The target was a DUF3343 domain-containing protein from Clostridia.

Target sequence: MSIRYNLYITFPSIHDVLAMEKALKSVRDTSIRFEIVPTPQSLTKSCSSCIKTDEQNKGAILEIARKTHIPVTGVYLMEDKFS

Starting nanobody (VHH), numbered sequentially rather than by an antibody scheme: QVQLQESGGGLVQPGGSLRLSCAASGSTSRIAIMGWYRQAPGKQRELVAAINSRGNPDYADSVKGRFTISRDNAKNTVYLQMNSLKPEDTAVYYCTAILRRYGRYYWGQGTQVTVSS

Predicted starting complex, target first:
């Protein structure tokens, strides 16, 4: 059994999740891997879907959100016992 | 590869109802979101409703309270129940599937919904 930490970025609406997805796909650095996943039930604040990525991508993702004016409601580091 | 087959469009009077269906086949285990976009003539395509793999729906403000998205996991099919239809809902409705990784999109061919007296 391995323990992984994943970064979950939450947004006010599905429109913002999809806007972030498009922004991430347009970045020339293709090393940013991400998934669209249901928002973990413990994070009940906003859109029911969110972006899951590796912790090390935090800085890059937040800079992209800032430059593209995509609102972010939360950034959470969460333990994931299975990958 | 994901293939999407839409059905259920048509002509309806204002205040009427329609139910759209979209069956997904192929590599469906990788789908994060299924949903509906619409595009009226001369306008940009807009999101109408989406449902994630846990079954949680999201709606555009313009359709909340009137439209309901649901899914049948056994059939890999999503439904859009459209009630209290208005002329402004007239558009081609496209089913879409968005993959978990990198958010790749697949689109149906579209089905016309026309709301006119």
């Amino acid at each position: 059994m391995s323990i992984r930490y994943n970064l979950y970025i939450t947004f006010p609406s599905i429109h913002d999740v999809l806007a972030m997805e498009k922004a991430l796909k347009s970045v020339r650095d293709t090393s940013i891997r991400f998934e669209i996943v249901p928002t973990p039930q413990s994070l009940t604040k906003s859109c029911s879907s969110c972006i899951k990525t590796d912790e090390q991508n935090k800085g890059a993702i937040l800079e992209i959100a800032r430059k593209t004016h995509i609102p972010v409601t939360g950034v959470y580091l969460m333990e994931d016992k299975f990958s | 590869q994901v293939q999407l087959q839409e059905s259920g469009g048509g002509l309806v009077q204002p205040g009427g109802s329609l139910r759209l269906s979209c069956a997904a086949s192929g590599s469906t285990s990788r789908i994060a979101i299924m949903g509906w976009y619409r595009q009226a003539p001369g306008k940009q395509r807009e999101l109408v409703a989406a449902i994630n793999s846990r079954g949680n729906p999201d709606y555009a403000d313009s359709v909340k309270g009137r439209f309901t998205i649901s899914r049948d996991n056994a059939k890999n099919t999503v439904y859009l129940q459209m009630n209290s239809l208005k002329p402004e809902d007239t558009a081609v409705y496209y089913c879409t599937a968005i993959l978990r990784r990198y958010g790749r999109y697949y689109w149906g061919q579209g089905t016309q919904v026309t709301v006119s007296s």

All structures and effects on binding were computed from models of the complex, not measured.

The first design made the change Tyr105→Arg in the binder's CDR3, where the tyrosine hydrogen-bonded to target Glu21. The predicted effect was positive. Arginine formed a salt bridge with that helix residue, which probably outweighed the like charge of nearby target Lys25. Binder Asp58 also gained a hydrogen bond to the backbone of target His15. This design became the parent, the best so far and the basis for further changes.

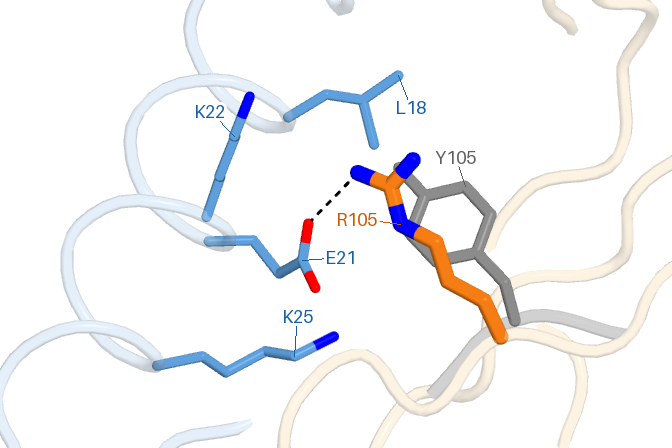
Tyr105→Arg, with the old side chain in gray, the new one in orange, and target Leu18, Glu21, Lys22 and Lys25 in blue. Dashes in these pictures mark polar contacts in a single prediction; some don't hold up in repeat predictions, and the text doesn't count them.

Ala32→Thr altered a CDR1 residue that rested against Ile36 in a target strand. This had a positive predicted effect and was carried forward. Threonine kept the packing and added a hydrogen bond to the Ile36 backbone, suggesting that a small polar side chain suited the edge of the strand.

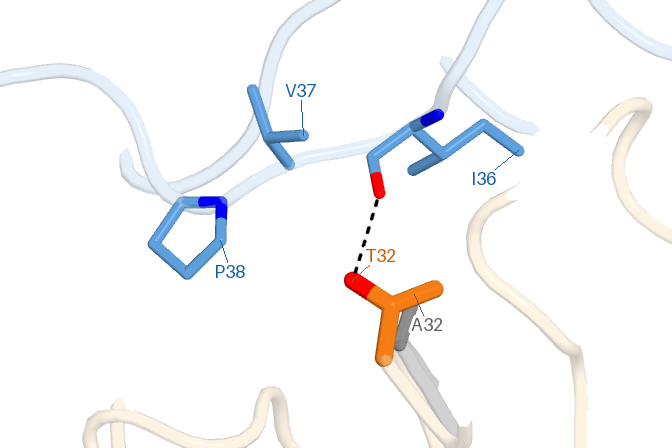
Ala32→Thr beside target Ile36, Val37 and Pro38.

Arg105→Gly removed the side chain that paired with target Glu21. The predicted effect was strongly negative, and the parent was kept. No reliable binding pose emerged; loss of the salt bridge and a more flexible backbone were both plausible causes.

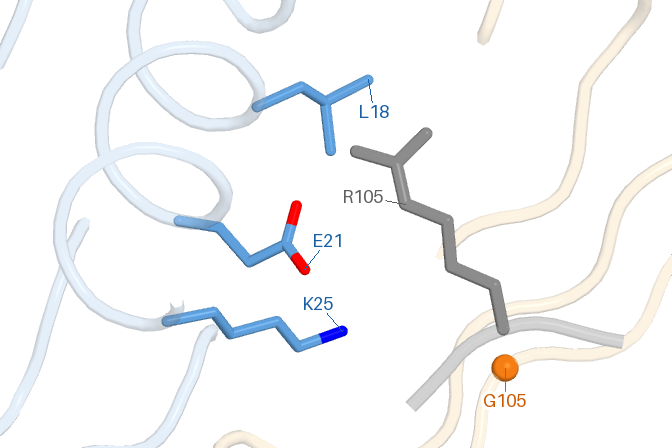
Arg105→Gly laid onto the parent's pose, with target Leu18, Glu21 and Lys25.

In Ser53→Glu + Gly103→Ala, the CDR2 serine had only grazed target Pro38, and the CDR3 glycine had hydrogen-bonded through its backbone to target Lys25. Together the changes had a positive predicted effect, making this design the parent. Glu53 packed against Pro38, while Ala103 kept the backbone bond and added contact with target Phe34 and Ile36. Binder Ile33 and Ile98 also met Ile36, the latter leaving target Leu18, and binder Arg100 traded its salt bridge with target Glu35 for contact with target Val37. Closer packing along the strand may have explained the gain, but neither change was tested alone.

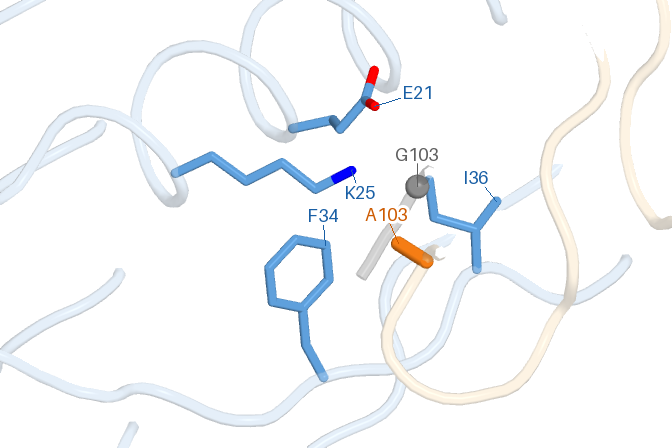
Gly103→Ala among target Glu21, Lys25, Phe34 and Ile36.

Asn52→Asp + Asp58→Ala changed two polar CDR2 residues. Asn52 had touched target Ile14 and hydrogen-bonded to target Ser49 and the Ser48 backbone; Asp58 had bonded to target Ser13 and the His15 backbone. The pair was strongly negative in its predicted effect and was dropped. The binder adopted a different pose, with Asp52 just brushing Ile14 and Ala58 lying against His15. The lost hydrogen bonds had probably helped to orient it.

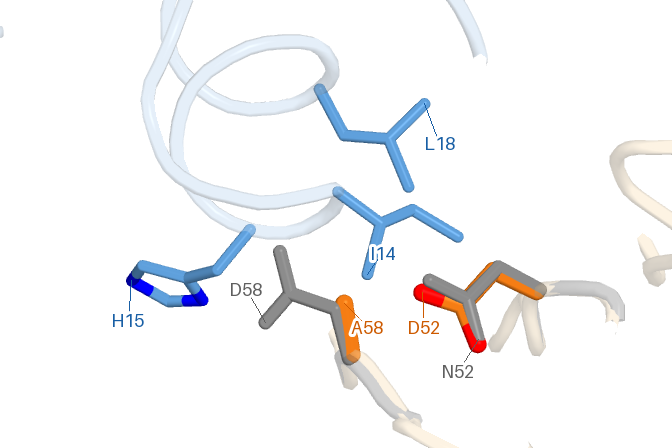
Asn52→Asp + Asp58→Ala, with the parent laid onto the new pose near target Ile14, His15 and Leu18.

Arg105→Asn put a shorter, neutral side chain in place of the salt-bridge partner of target Glu21. A large negative effect was predicted. Asparagine still hydrogen-bonded to Glu21, but binder Ile98 lost contact with target Ile36, as did binder Tyr102 with target Arg33. A neutral hydrogen bond apparently could not replace arginine's charge and reach.

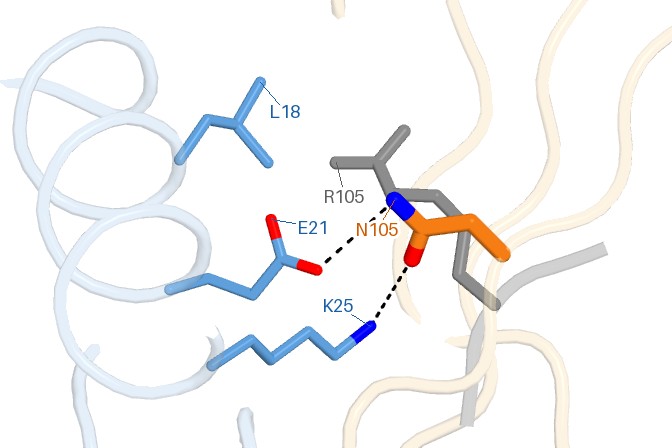
Arg105→Asn near target Leu18, Glu21 and Lys25.

Tyr102→Arg replaced a CDR3 residue that lay against target Arg33 and shared a backbone hydrogen bond with target Phe34. The predicted effect was about neutral, so the parent stayed. Arginine preserved both contacts despite bringing a like charge close to Arg33, which suggested that the site tolerated quite different side chains.

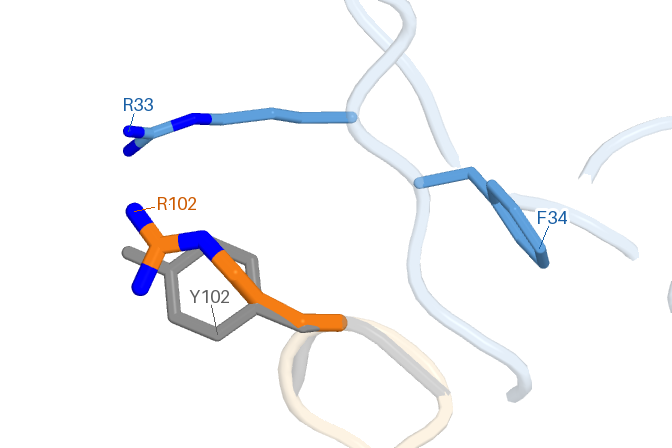
Tyr102→Arg beside target Arg33 and Phe34.

Next came Asn52→Arg + Arg100→Asn. Asn52 had engaged target Ile14, Ser48 and Ser49, while Arg100 had paired backbone to backbone with target Ile36 and touched Val37. The predicted effect was sharply negative. The binder could not be placed with confidence. Arginine may have been too large for the space beside Ser48, although its effect could not be separated from that of the change at position 100.

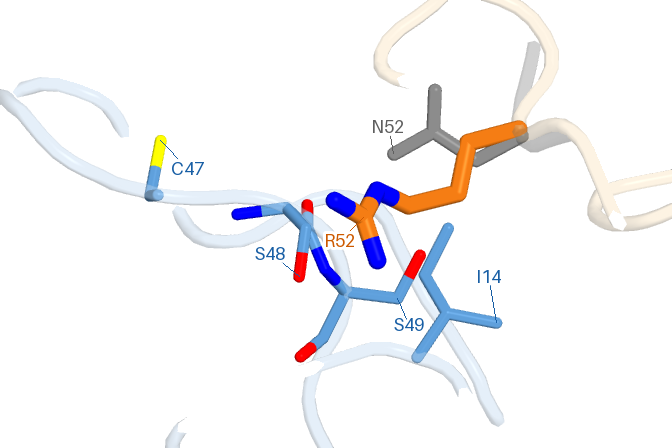
Asn52→Arg laid onto the parent's pose, with target Ile14, Cys47, Ser48 and Ser49.

Thr28→Val changed a CDR1 residue that had no consistent contact with the target. Predicted binding was essentially unchanged, and threonine was retained. Valine made no lasting contact either, as expected for a position outside the interface.

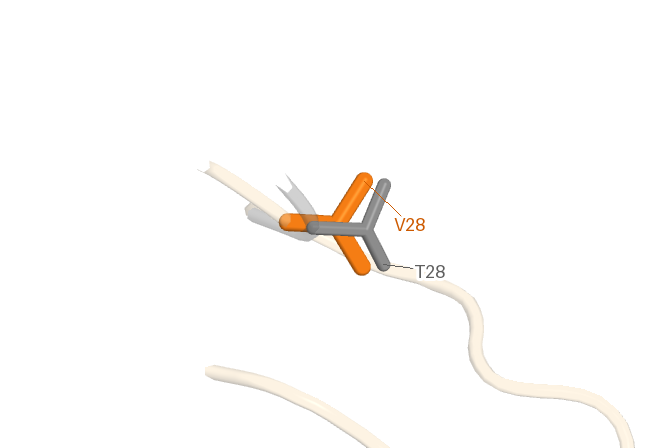
Thr28→Val, with no target residue close enough to be drawn.

Asp58→Ser shortened and neutralized the side chain that bonded to target Ser13 and the His15 backbone. Its predicted effect was strongly negative. The model gave no dependable pose. A carboxylate is well suited to accepting hydrogen bonds at the start of a helix, and serine probably lacked the charge or length to do the same job.

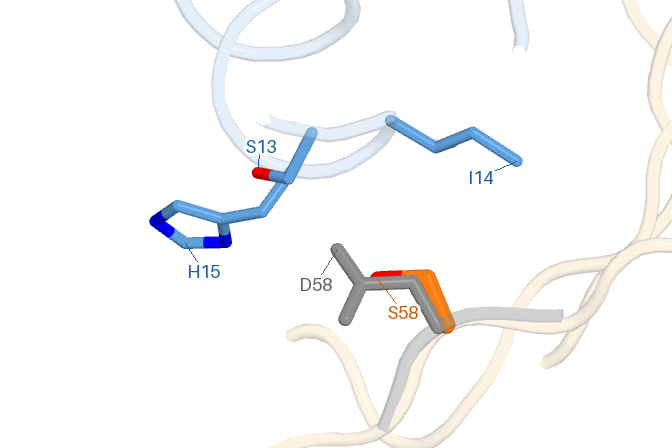
Asp58→Ser laid onto the parent's pose, with target Ser13, Ile14 and His15.

Tyr102→Pro replaced the residue that contacted target Arg33 and the Phe34 backbone. Here the predicted effect was negative. Proline, which has no backbone NH to donate, made no stable contact. Other contacts shifted as well: binder Thr32 lost its hydrogen bond to target Ile36, and binder Ile98 moved from Ile36 to target Leu18. The rigid ring may have altered how the whole loop sat against the strand.

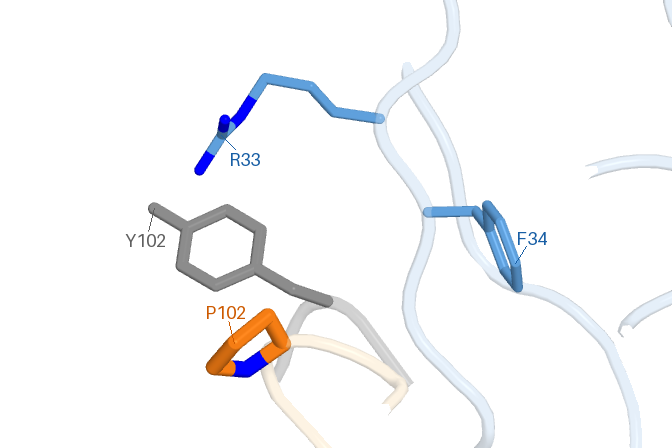
Tyr102→Pro beside target Arg33 and Phe34.

Thr32→Leu + Arg105→Ser altered both the residue that packed against and bonded to target Ile36 and the partner of target Glu21. The combination had a strongly negative predicted effect. No trustworthy pose was found. Earlier designs suggested that losing Arg105 could have been enough, so the effect of leucine remained unknown.

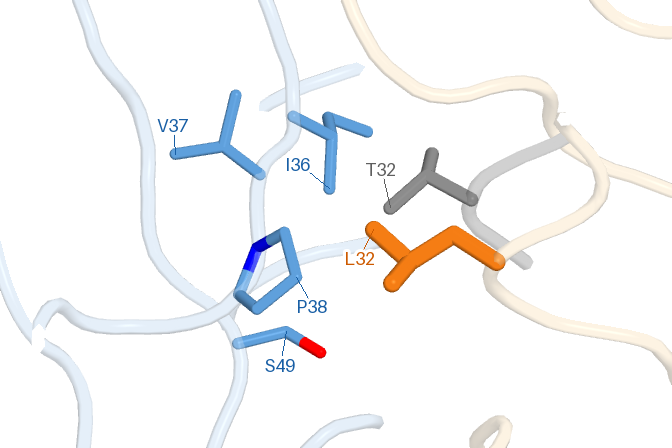
Thr32→Leu near target Ile36, Val37, Pro38 and Ser49.

In Arg54→His + Asp58→Trp, the CDR2 arginine had rested on target Pro38 and bonded to the Thr39 backbone, while the aspartate had held target Ser13 and His15. The predicted effect was large and negative. The pose was uncertain. Removal of the Asp58 carboxylate was a likely contributor, given the result with serine, but histidine's share was not isolated.

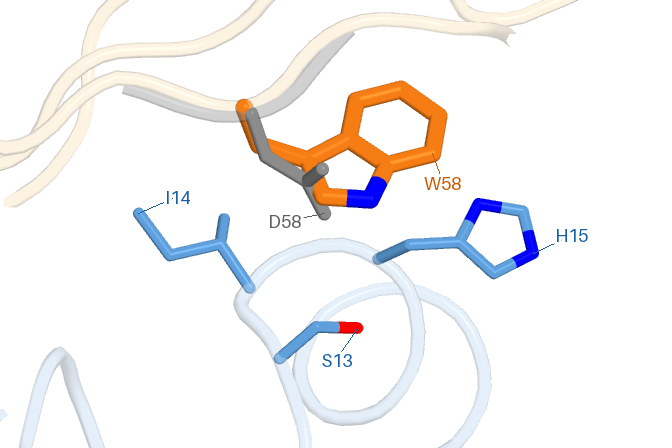
Asp58→Trp laid onto the parent's pose, with target Ser13, Ile14 and His15.

Asp58→His + Ile98→Trp replaced the same aspartate along with a CDR3 residue that leaned on target Ile36. This design also had a strongly negative predicted effect. It yielded no well-defined complex. Lost hydrogen bonds at position 58, crowding by tryptophan at position 98, or both could have been responsible.

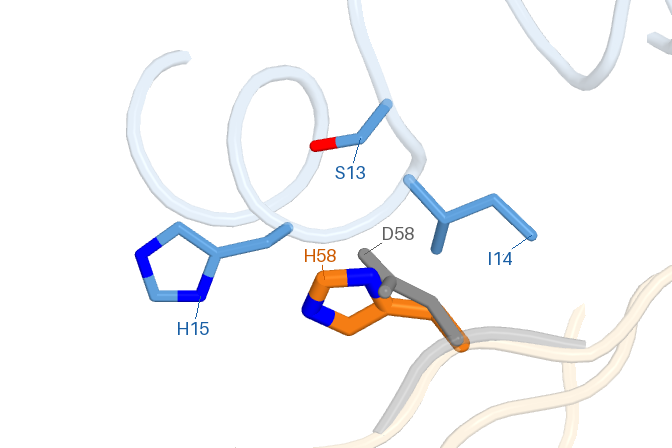
Asp58→His laid onto the parent's pose, with target Ser13, Ile14 and His15.

Arg105→Leu exchanged the charged partner of target Glu21 for a hydrophobic residue. The effect on predicted binding was strongly negative. The binder had no reliable placement, and together with the glycine and asparagine designs this pointed to a need for positive charge rather than bulk alone.

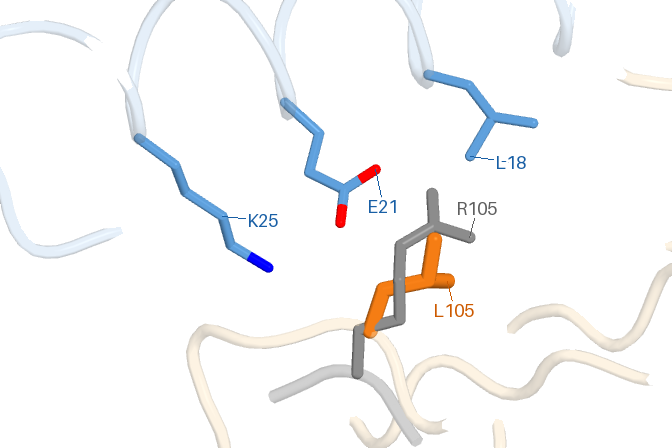
Arg105→Leu laid onto the parent's pose, with target Leu18, Glu21 and Lys25.

Ala50→Ile enlarged a CDR2 residue that only lightly touched target Ile14 and Leu18. A strongly negative effect was predicted. Isoleucine packed against both, but binder Ile33, Leu47 and Asn52 lost their contacts with target Ile36, Leu18 and Ile14, respectively. The branched side chain seemed to act as a wedge, holding its neighbors away from the target.

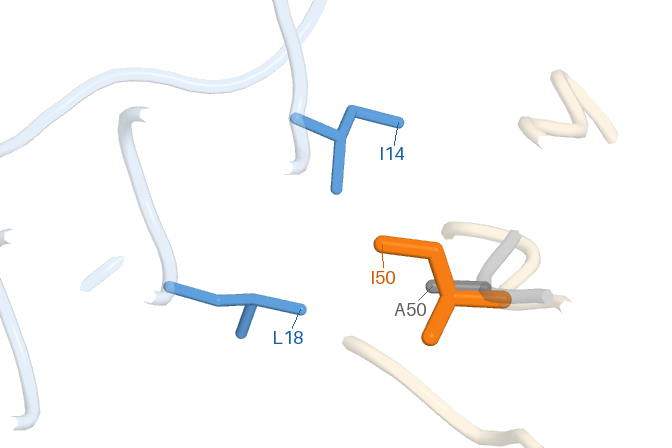
Ala50→Ile beside target Ile14 and Leu18.

Tyr102→Phe removed the hydroxyl from the residue lying against target Arg33 and bonded to Phe34. The predicted effect was negligible, and the parent was retained. Phenylalanine kept both interactions, although binder Ile98 lost contact with target Ile36. The hydroxyl appeared to contribute little.

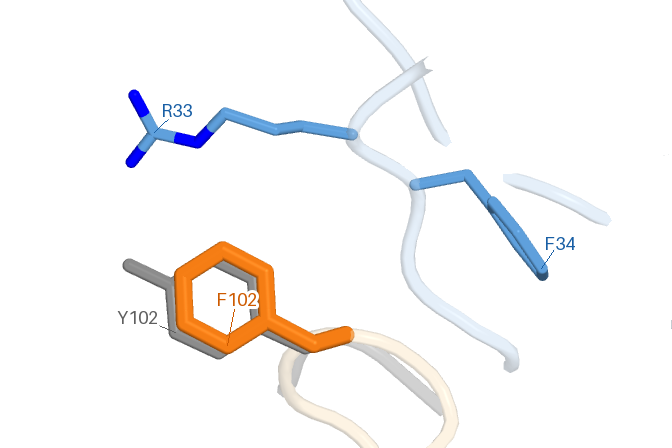
Tyr102→Phe beside target Arg33 and Phe34.

Tyr102→Asn put a small amide in place of the ring that rested on target Arg33. The predicted effect was again neutral, and the change was not adopted. Asparagine only skimmed target Phe34, without the Arg33 packing or the backbone bond, while binder Ile33 gained contact with target Leu18. Neither lost interaction therefore seemed essential, and proline's penalty more likely reflected its constraint on the loop.

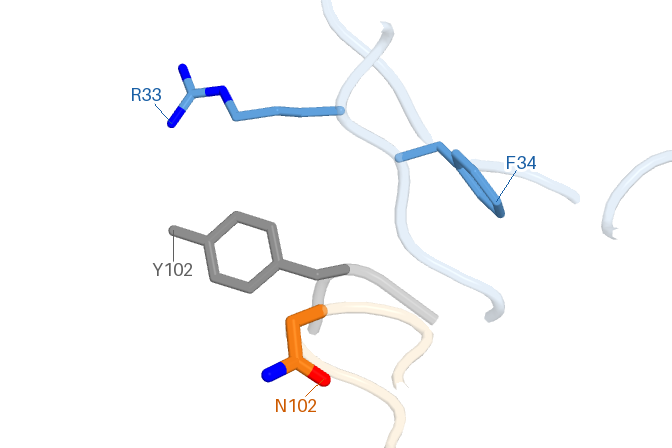
Tyr102→Asn beside target Arg33 and Phe34.

Arg54→Ile replaced the residue that covered target Pro38 and hydrogen-bonded to the Thr39 backbone. No appreciable effect was predicted, so the parent stood. Isoleucine lost the hydrogen bond but packed against target Pro38 and Cys47, and binder Ile33 picked up target Leu18. The added nonpolar contact may have offset the loss.

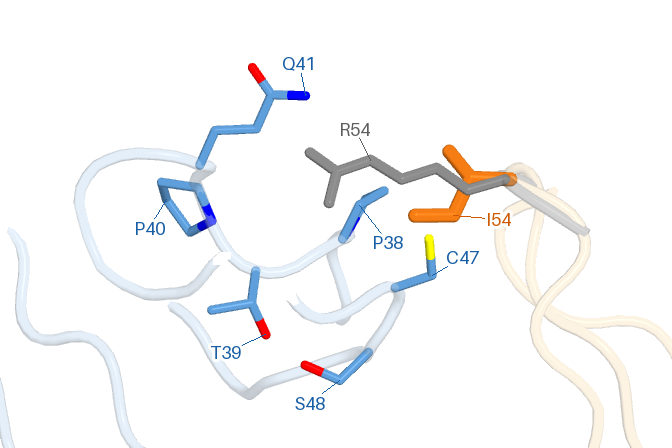
Arg54→Ile among target Pro38, Thr39, Cys47 and Ser48.

The best design overall carried Ala32→Thr + Ser53→Glu + Gly103→Ala + Tyr105→Arg. Relative to the starting nanobody, the combined predicted effect was strongly positive, and the interface was modelled with confidence.

Final sequence: QVQLQESGGGLVQPGGSLRLSCAASGSTSRITIMGWYRQAPGKQRELVAAINERGNPDYADSVKGRFTISRDNAKNTVYLQMNSLKPEDTAVYYCTAILRRYARRYWGQGTQVTVSS

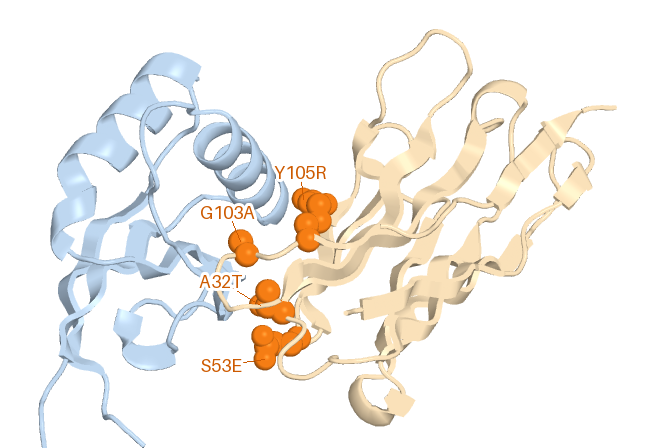
The final complex, with the target in pale blue, the binder in pale orange and the side chains that differ from the start as orange spheres.

The predictions favored a binder with two charged anchors: Arg105, paired with target Glu21, and Asp58, hydrogen-bonded to target Ser13 and the His15 backbone. Every design that removed either fared far worse. They also favored a close fit along the target from Phe34 to Pro38, with a small hydrogen-bonding threonine at binder position 32, nonpolar packing from Ile33 and Ile98, backbone pairing through Arg100, and Glu53 and Ala103 taken together. Binder Asn52 supplied hydrogen bonds to target Ser48 and Ser49 and appeared worth keeping, though it was never changed alone. There was more freedom at binder position 28, which accepted valine, position 54, which accepted isoleucine, and position 102, which accepted arginine, phenylalanine or asparagine. Beyond loss of either anchor, the predictions argued against proline at position 102 and against the added bulk of isoleucine at position 50, where new contacts came at the expense of neighboring ones.